# Designing an antibody Fv against FliS

The target is the flagellar secretion chaperone FliS from Desulfovibrionales: MYSNAARAYFSTKVNTTSQEELVVMLFEAAIKFLEQAKIKIEEKDYQEKGNAISKTLDIIAELDSSLNTERGGEVAQNLHALYQFCQSRLLMANLKMDVQIIDEVIGMLKEVGSAFAEVIQSQKLK

The starting Fv, with its heavy chain (HC) and light chain (LC) each numbered sequentially: VH: QVQLVQSGAEVKKPGASVKVSCKAFGYNFTGYYIHWVRQAPGQGLEWVGWISRSGDYTRYAQKFQGRVTMTRDTSISTAYMELSRLRSDDTAVYYCARTPLGPFFGMDSWGQGTMVTVSS VL: DIQMTQSPSSVSASVGDRVTIACQASQYVDNYLNWYQQRPGKAPQLLIYAASKLQSGVPSRFSGSGSGTDFTLTINSLQPEDFATYYCQQSFYYPSTFGGGTKLEIK

Folding the sequences together gives this model.
Amino acid sequence: MYSNAARAYFSTKVNTTSQEELVVMLFEAAIKFLEQAKIKIEEKDYQEKGNAISKTLDIIAELDSSLNTERGGEVAQNLHALYQFCQSRLLMANLKMDVQIIDEVIGMLKEVGSAFAEVIQSQKLK
Amino acid sequence: QVQLVQSGAEVKKPGASVKVSCKAFGYNFTGYYIHWVRQAPGQGLEWVGWISRSGDYTRYAQKFQGRVTMTRDTSISTAYMELSRLRSDDTAVYYCARTPLGPFFGMDSWGQGTMVTVSS
Amino acid sequence: DIQMTQSPSSVSASVGDRVTIACQASQYVDNYLNWYQQRPGKAPQLLIYAASKLQSGVPSRFSGSGSGTDFTLTINSLQPEDFATYYCQQSFYYPSTFGGGTKLEIK
């Protein structure tokens, strides 16, 4: 089940979208909020920067909490570690107003998204 | 049996370029970042940079920025590092190494190293 | 850049001894600290990741501890094959940086 924040964000799409598609939408939303956070840092709008980063942290926490690390093996454990790293870096970015750290996290989320898409595509070919 | 096999030793003159290859065996190549780490004779390890699993992203240590290019070719499971405008202090063994999913993981498999000698 | 300071730079010990190697980061790196072993003429090999997690296939006599800025690699009951140079590496900030190494010699 998706978190309250994720459900609120995707409420109308959840009823017609597979679980795998909802995960992809969560990655896309997280990246969009991080792009917004970078803009808000440049505009010195610290309240909206904090809101954007907070929404991203909520999405990452939902992605992390939906992992089955006990049954998902090494892949699930590695995803958990990556999500925790992203959260740690985003807390630092928020504190230091560091857009370079935000770009780092955006890149990692895009790479995870493509890895996840490869798994989905592999399952379809079976 | 994960294995990274690098291209052979190179001898170059100052100002030249070198391109080192790193071919992967025994694992899903596109699941891993490839890092390059060098070691000058008798010295410690120095991180050069990485290329992401898709190849769309690279990060280089500042001292190499503008001289290094990292690429990968998924069709032949091979990563490359090209270093240009070589200097004598670029003489080192260059290693490739992999990390899963993200660059902050431990480098859990390494190539055998490629000696690059830059002599005038 | 994050300075990684290893101590000692070399240590002599006997088979069966307990050896500790320290690594200090110039800034907070959380637990994003890895340990590598490099035997002469060979590529490095991962021993410990995330400060304290043992890499698959590494003997349990190796352990890592610490967080933040101060880290320790411990080798219990030293074996002849443990004669090597050991490096710590932080992966929290760019550029990723290694310690200067600790050469472990057998008495």

All structures and binding outcomes here are computed predictions, not measurements.

1. What happens with aspartate in place of HC Tyr57, in CDR-H2, and valine in place of HC Phe104, in CDR-H3? The design ranks worse than the starting Fv, which serves as the reference until something outranks it. Two aromatic rings are gone, but neither Fv is placed reliably on FliS, so contacts cannot explain the result.

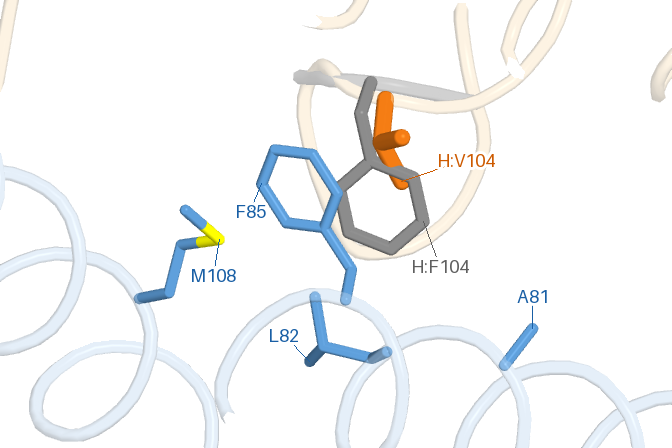
Valine in place of HC Phe104, with the old side chain gray, the new one orange, and FliS Ala81, Leu82, Phe85 and Met108 blue. The close-ups each come from a single predicted structure, whose polar contacts are dashed; some don't hold up in repeat predictions, and the text doesn't count them.

2. How does lysine fare in place of both HC Ser52, in CDR-H2, and LC Ser91, in CDR-L3? Predicted affinity is lower. Long, positive side chains may be harder to accommodate than serines, though there is no dependable pose to check this against.

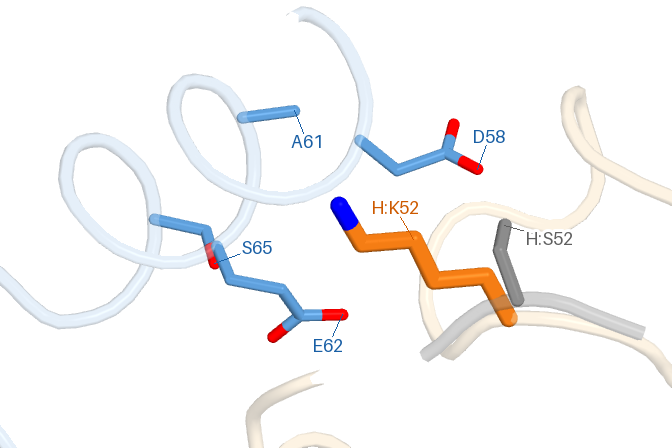
Lysine in place of HC Ser52, the old binder overlaid on the new pose, with FliS Asp58, Ala61, Glu62 and Ser65.

3. What about phenylalanine in place of LC Tyr32, in CDR-L1? This substitution is expected to hurt. Only a hydroxyl is removed, which suggests that the group contributes something, but the pose is too uncertain to identify a partner.

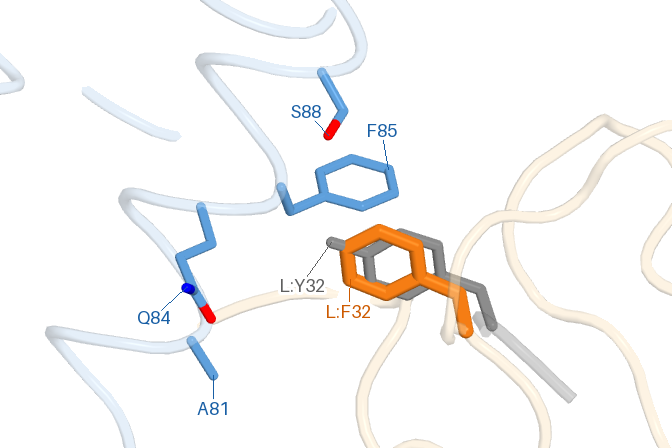
Phenylalanine in place of LC Tyr32, with FliS Ala81, Gln84, Phe85 and Ser88.

4. What comes of isoleucine in place of HC Tyr33, in CDR-H1, with tyrosine in place of HC Leu101, in CDR-H3? The result is a poorer predicted binder. One loop loses a ring and the other gains one, with no trustworthy contacts to show which matters.

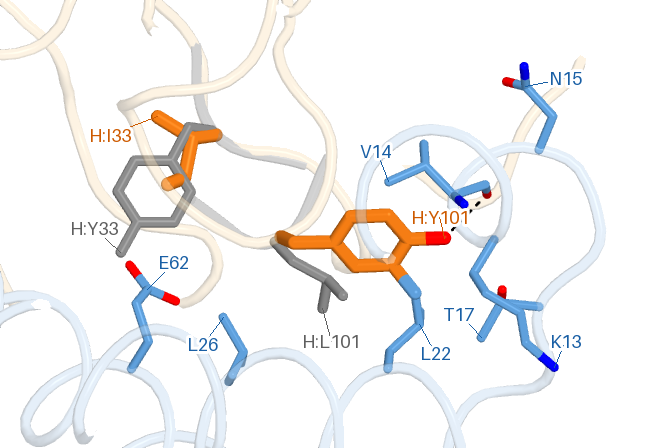
Isoleucine in place of HC Tyr33 and tyrosine in place of HC Leu101, the old binder overlaid on the new pose, with FliS Lys13, Val14, Leu22 and Leu26.

5. And asparagine in place of HC Tyr33, with serine in place of HC Pro103, in CDR-H3? This design ranks worse, leaving the starting Fv as the reference. Losing an aromatic surface or proline's rigidity could be responsible, but the binding mode remains unresolved.

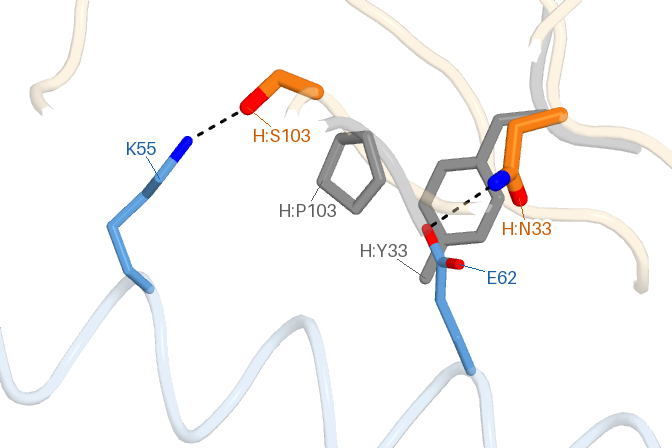
Asparagine in place of HC Tyr33 and serine in place of HC Pro103, the old binder overlaid on the new pose, with FliS Lys55 and Glu62.

6. What does serine do in place of both LC Asn31, in CDR-L1, and LC Phe92, in CDR-L3? Predicted affinity is far higher, and this design becomes the reference. The Fv now takes a well-defined pose, in which LC Ser92 hydrogen bonds to FliS Arg89, including through the backbone. LC Ser31 makes no consistent contact with the target. That points toward position 92, although an indirect effect from position 31 cannot be excluded.

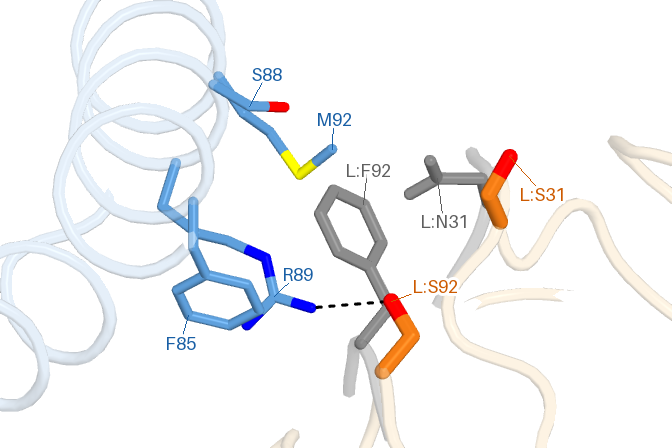
Serine in place of both LC Asn31 and LC Phe92, with FliS Phe85, Ser88, Arg89 and Met92.

7. How does CDR-H3 respond to lysine in place of HC Pro103 and threonine in place of HC Phe105? The pair is expected to reduce affinity greatly. In the reference, the proline rests against FliS Met108, and the phenylalanine against FliS Asn78 and Ala81. With the substitutions the pose becomes uncertain, perhaps because a flexible, charged lysine is a poor neighbor for methionine, though threonine may contribute too.

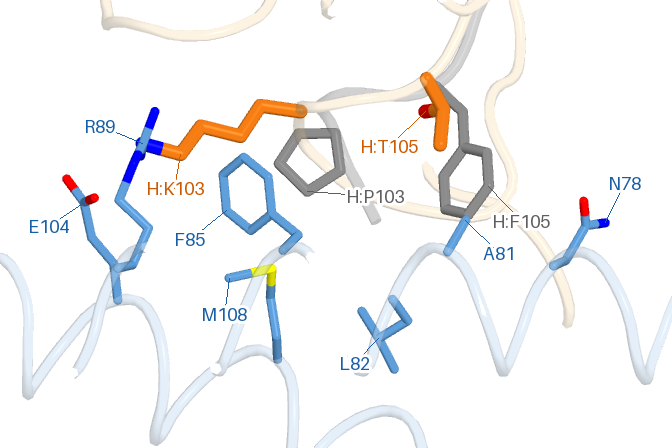
Lysine in place of HC Pro103 and threonine in place of HC Phe105, overlaid on the reference pose, with FliS Asn78, Ala81 and Met108.

8. What if we put aspartate in place of HC Phe105 and isoleucine in place of LC Tyr32? The design ranks far worse. The tyrosine lies against FliS Phe85 in the reference, and the new design has no reliable placement. Losing that aromatic pairing, bringing a charge beside FliS Ala81, or both could account for the drop.

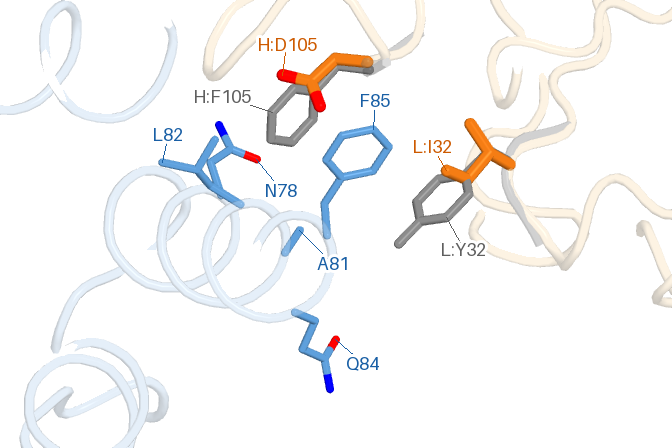
Aspartate in place of HC Phe105 and isoleucine in place of LC Tyr32, overlaid on the reference pose, with FliS Asn78, Ala81 and Phe85.

9. Where does arginine in place of HC Ser52 take us, alongside asparagine in place of LC Asp30, in CDR-L1? Predicted affinity is much lower. The serine sits against FliS Glu111 and hydrogen bonds to it, while the aspartate only grazes FliS Ser88. Arginine might seem a natural partner for glutamate, yet no clear pose survives, possibly because the site has room only for something small.

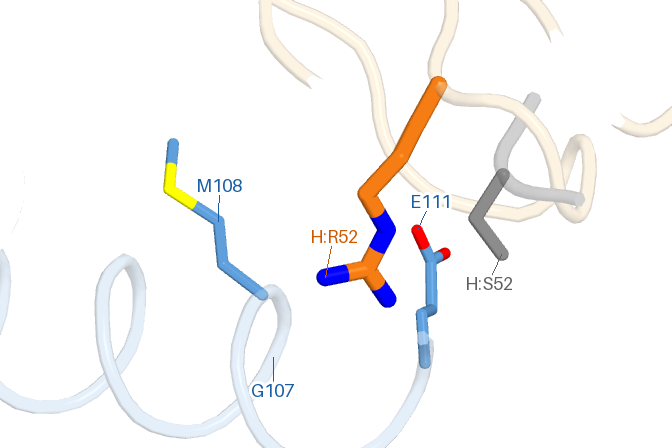
Arginine in place of HC Ser52, with FliS Gly107, Met108 and Glu111.

10. What follows from glutamate in place of LC Asp30 and tryptophan in place of LC Ser92? Together they are expected to enhance affinity, and both enter the reference. Glutamate, like aspartate, merely brushes FliS Ser88. Tryptophan keeps the backbone hydrogen bond to FliS Arg89 and spreads its ring across FliS Phe85, Ser88, Arg89 and Met92. This broader packing plausibly outweighs the loss of serine's other hydrogen bond and of the contact between LC Tyr93 and FliS Arg89, although neither substitution is tested alone.

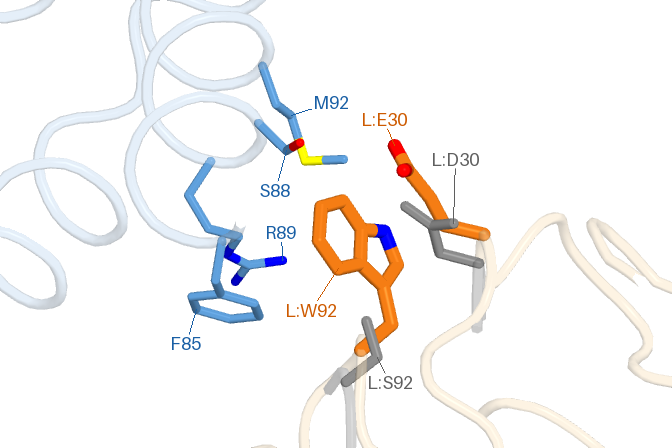
Glutamate in place of LC Asp30 and tryptophan in place of LC Ser92, with FliS Phe85, Ser88, Arg89 and Met92.

11. How about aspartate in place of HC Leu101 and leucine in place of HC Phe104? This is a far poorer predicted binder. In the reference, HC Leu101 meets FliS Asn78 and Leu79, while HC Phe104 nestles among FliS Ala81, Leu82, Phe85 and Met108. The new design cannot be placed with confidence. This largely nonpolar surface probably disfavors a carboxylate, and leucine may fill it less well than a ring.

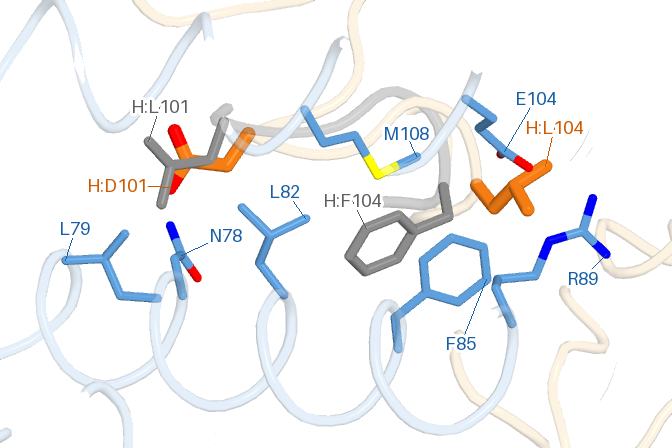
Aspartate in place of HC Leu101 and leucine in place of HC Phe104, with FliS Asn78, Leu79, Leu82, Phe85 and Met108.

12. In CDR-H2, what is the effect of glutamate in place of HC Ser52 and threonine in place of HC Arg53? The combination is expected to hurt badly. The reference's arginine forms salt bridges with FliS Glu111 and Glu118, hydrogen bonds to FliS Ser114 and the Glu111 backbone, and leans on FliS Glu111 and Ala115. The substituted Fv has no settled pose. Losing those contacts could matter, as could replacing serine's hydrogen bond with a negative charge beside FliS Glu111.

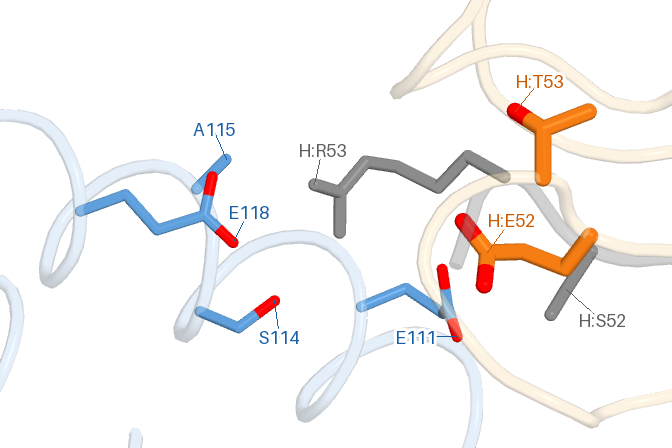
Glutamate in place of HC Ser52 and threonine in place of HC Arg53, overlaid on the reference pose, with FliS Glu111, Ser114, Ala115 and Glu118.

13. What should we expect from arginine in place of HC Tyr33 and leucine in place of LC Ser91? The design ranks far worse. The tyrosine only skims FliS Met108 and Glu111, and the serine just reaches FliS Phe85, yet replacing them leaves the pose undefined. Such light contacts do not explain so large an effect.

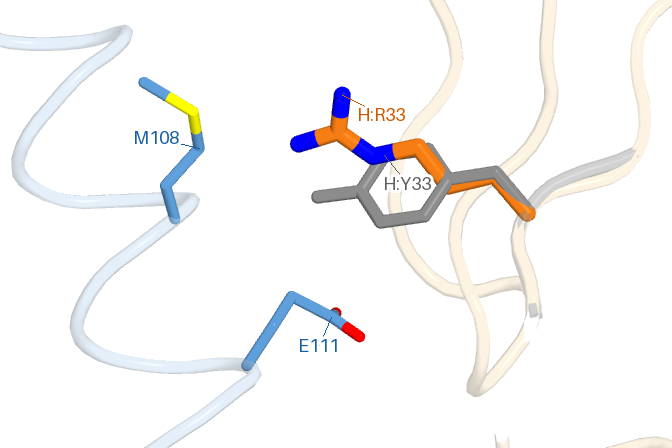
Arginine in place of HC Tyr33, overlaid on the reference pose, with FliS Met108 and Glu111.

14. What does proline do in place of HC Arg53? It is expected to help, and this design becomes the reference. Proline still rests against FliS Glu111, but arginine's salt bridges and hydrogen bonds disappear, as does the contact of HC Tyr57 with that glutamate. Contacts therefore do not explain the gain; proline may steady the loop in a suitable shape. Since the arginine is dispensable, the glutamate at HC position 52 becomes the likelier cause of the drop in design 12.

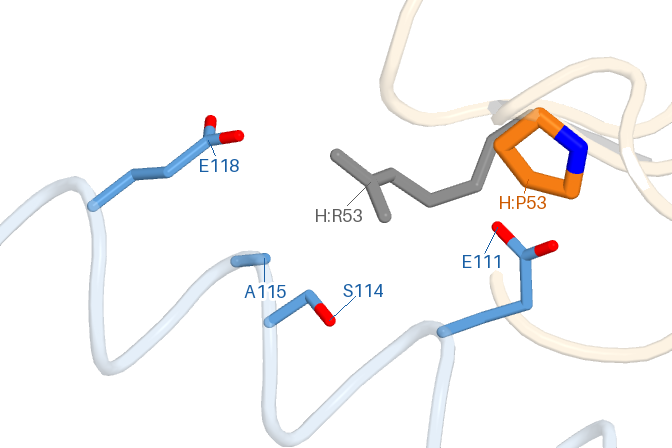
Proline in place of HC Arg53, with FliS Glu111, Ser114, Ala115 and Glu118.

15. What happens with asparagine in place of HC Phe105? Predicted affinity is essentially unchanged, and the reference keeps its phenylalanine. The ring lies against FliS Asn78 and Ala81, whereas asparagine scarcely reaches the alanine, and HC Phe104 loses contact with FliS Met108. New contacts may compensate: HC Tyr57 with FliS Glu111, and HC Pro100 with FliS Asn78. Loss of this ring alone thus seems unlikely to explain designs 7 and 8.

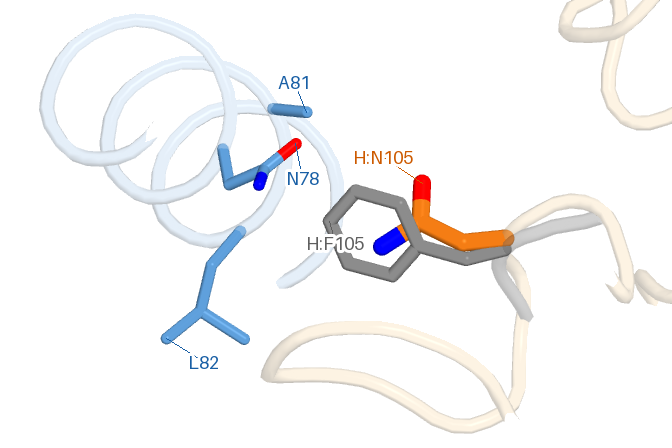
Asparagine in place of HC Phe105, with FliS Asn78, Ala81 and Leu82.

The best overall is design 14, which carries HC Pro53, LC Glu30, LC Ser31 and LC Trp92. It ranks far better than the starting Fv and has a confidently predicted interface.

Its sequence is: VH: QVQLVQSGAEVKKPGASVKVSCKAFGYNFTGYYIHWVRQAPGQGLEWVGWISPSGDYTRYAQKFQGRVTMTRDTSISTAYMELSRLRSDDTAVYYCARTPLGPFFGMDSWGQGTMVTVSS VL: DIQMTQSPSSVSASVGDRVTIACQASQYVESYLNWYQQRPGKAPQLLIYAASKLQSGVPSRFSGSGSGTDFTLTINSLQPEDFATYYCQQSWYYPSTFGGGTKLEIK

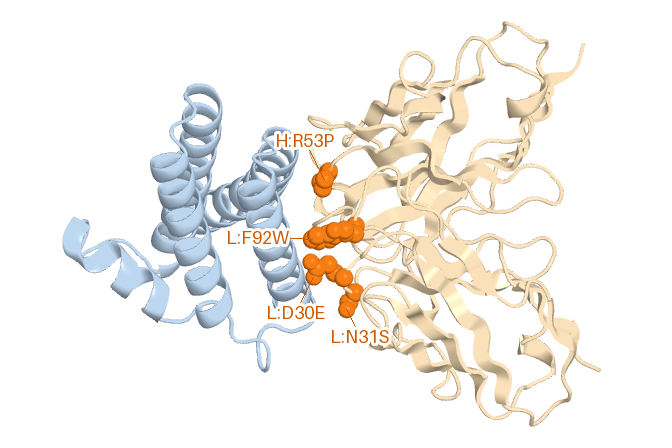
The whole final complex, with FliS pale blue, the Fv pale orange, and side chains that differ from the start as orange spheres.

What, then, does FliS want from a binder? The predictions favor nonpolar and aromatic side chains against the helical surface around its Leu79, Leu82, Phe85 and Met108, supplied by HC Leu101, HC Pro103, HC Phe104 and LC Tyr32. At LC position 92 they favor tryptophan, which combines broad packing with a backbone hydrogen bond to FliS Arg89. Beside FliS Glu111 they favor compact residues: HC Ser52 and HC Ser54 for hydrogen bonds, and proline at HC position 53 even over a salt-bridging arginine. HC position 105 accepts asparagine about as well as phenylalanine.

The predictions disfavor long, charged residues at HC position 52, charges in the contacting part of CDR-H3, a smaller residue at HC position 104, and replacement of HC Tyr33, LC Tyr32 or LC Ser91. Most of these cautions come from paired substitutions, so each position's share remains uncertain.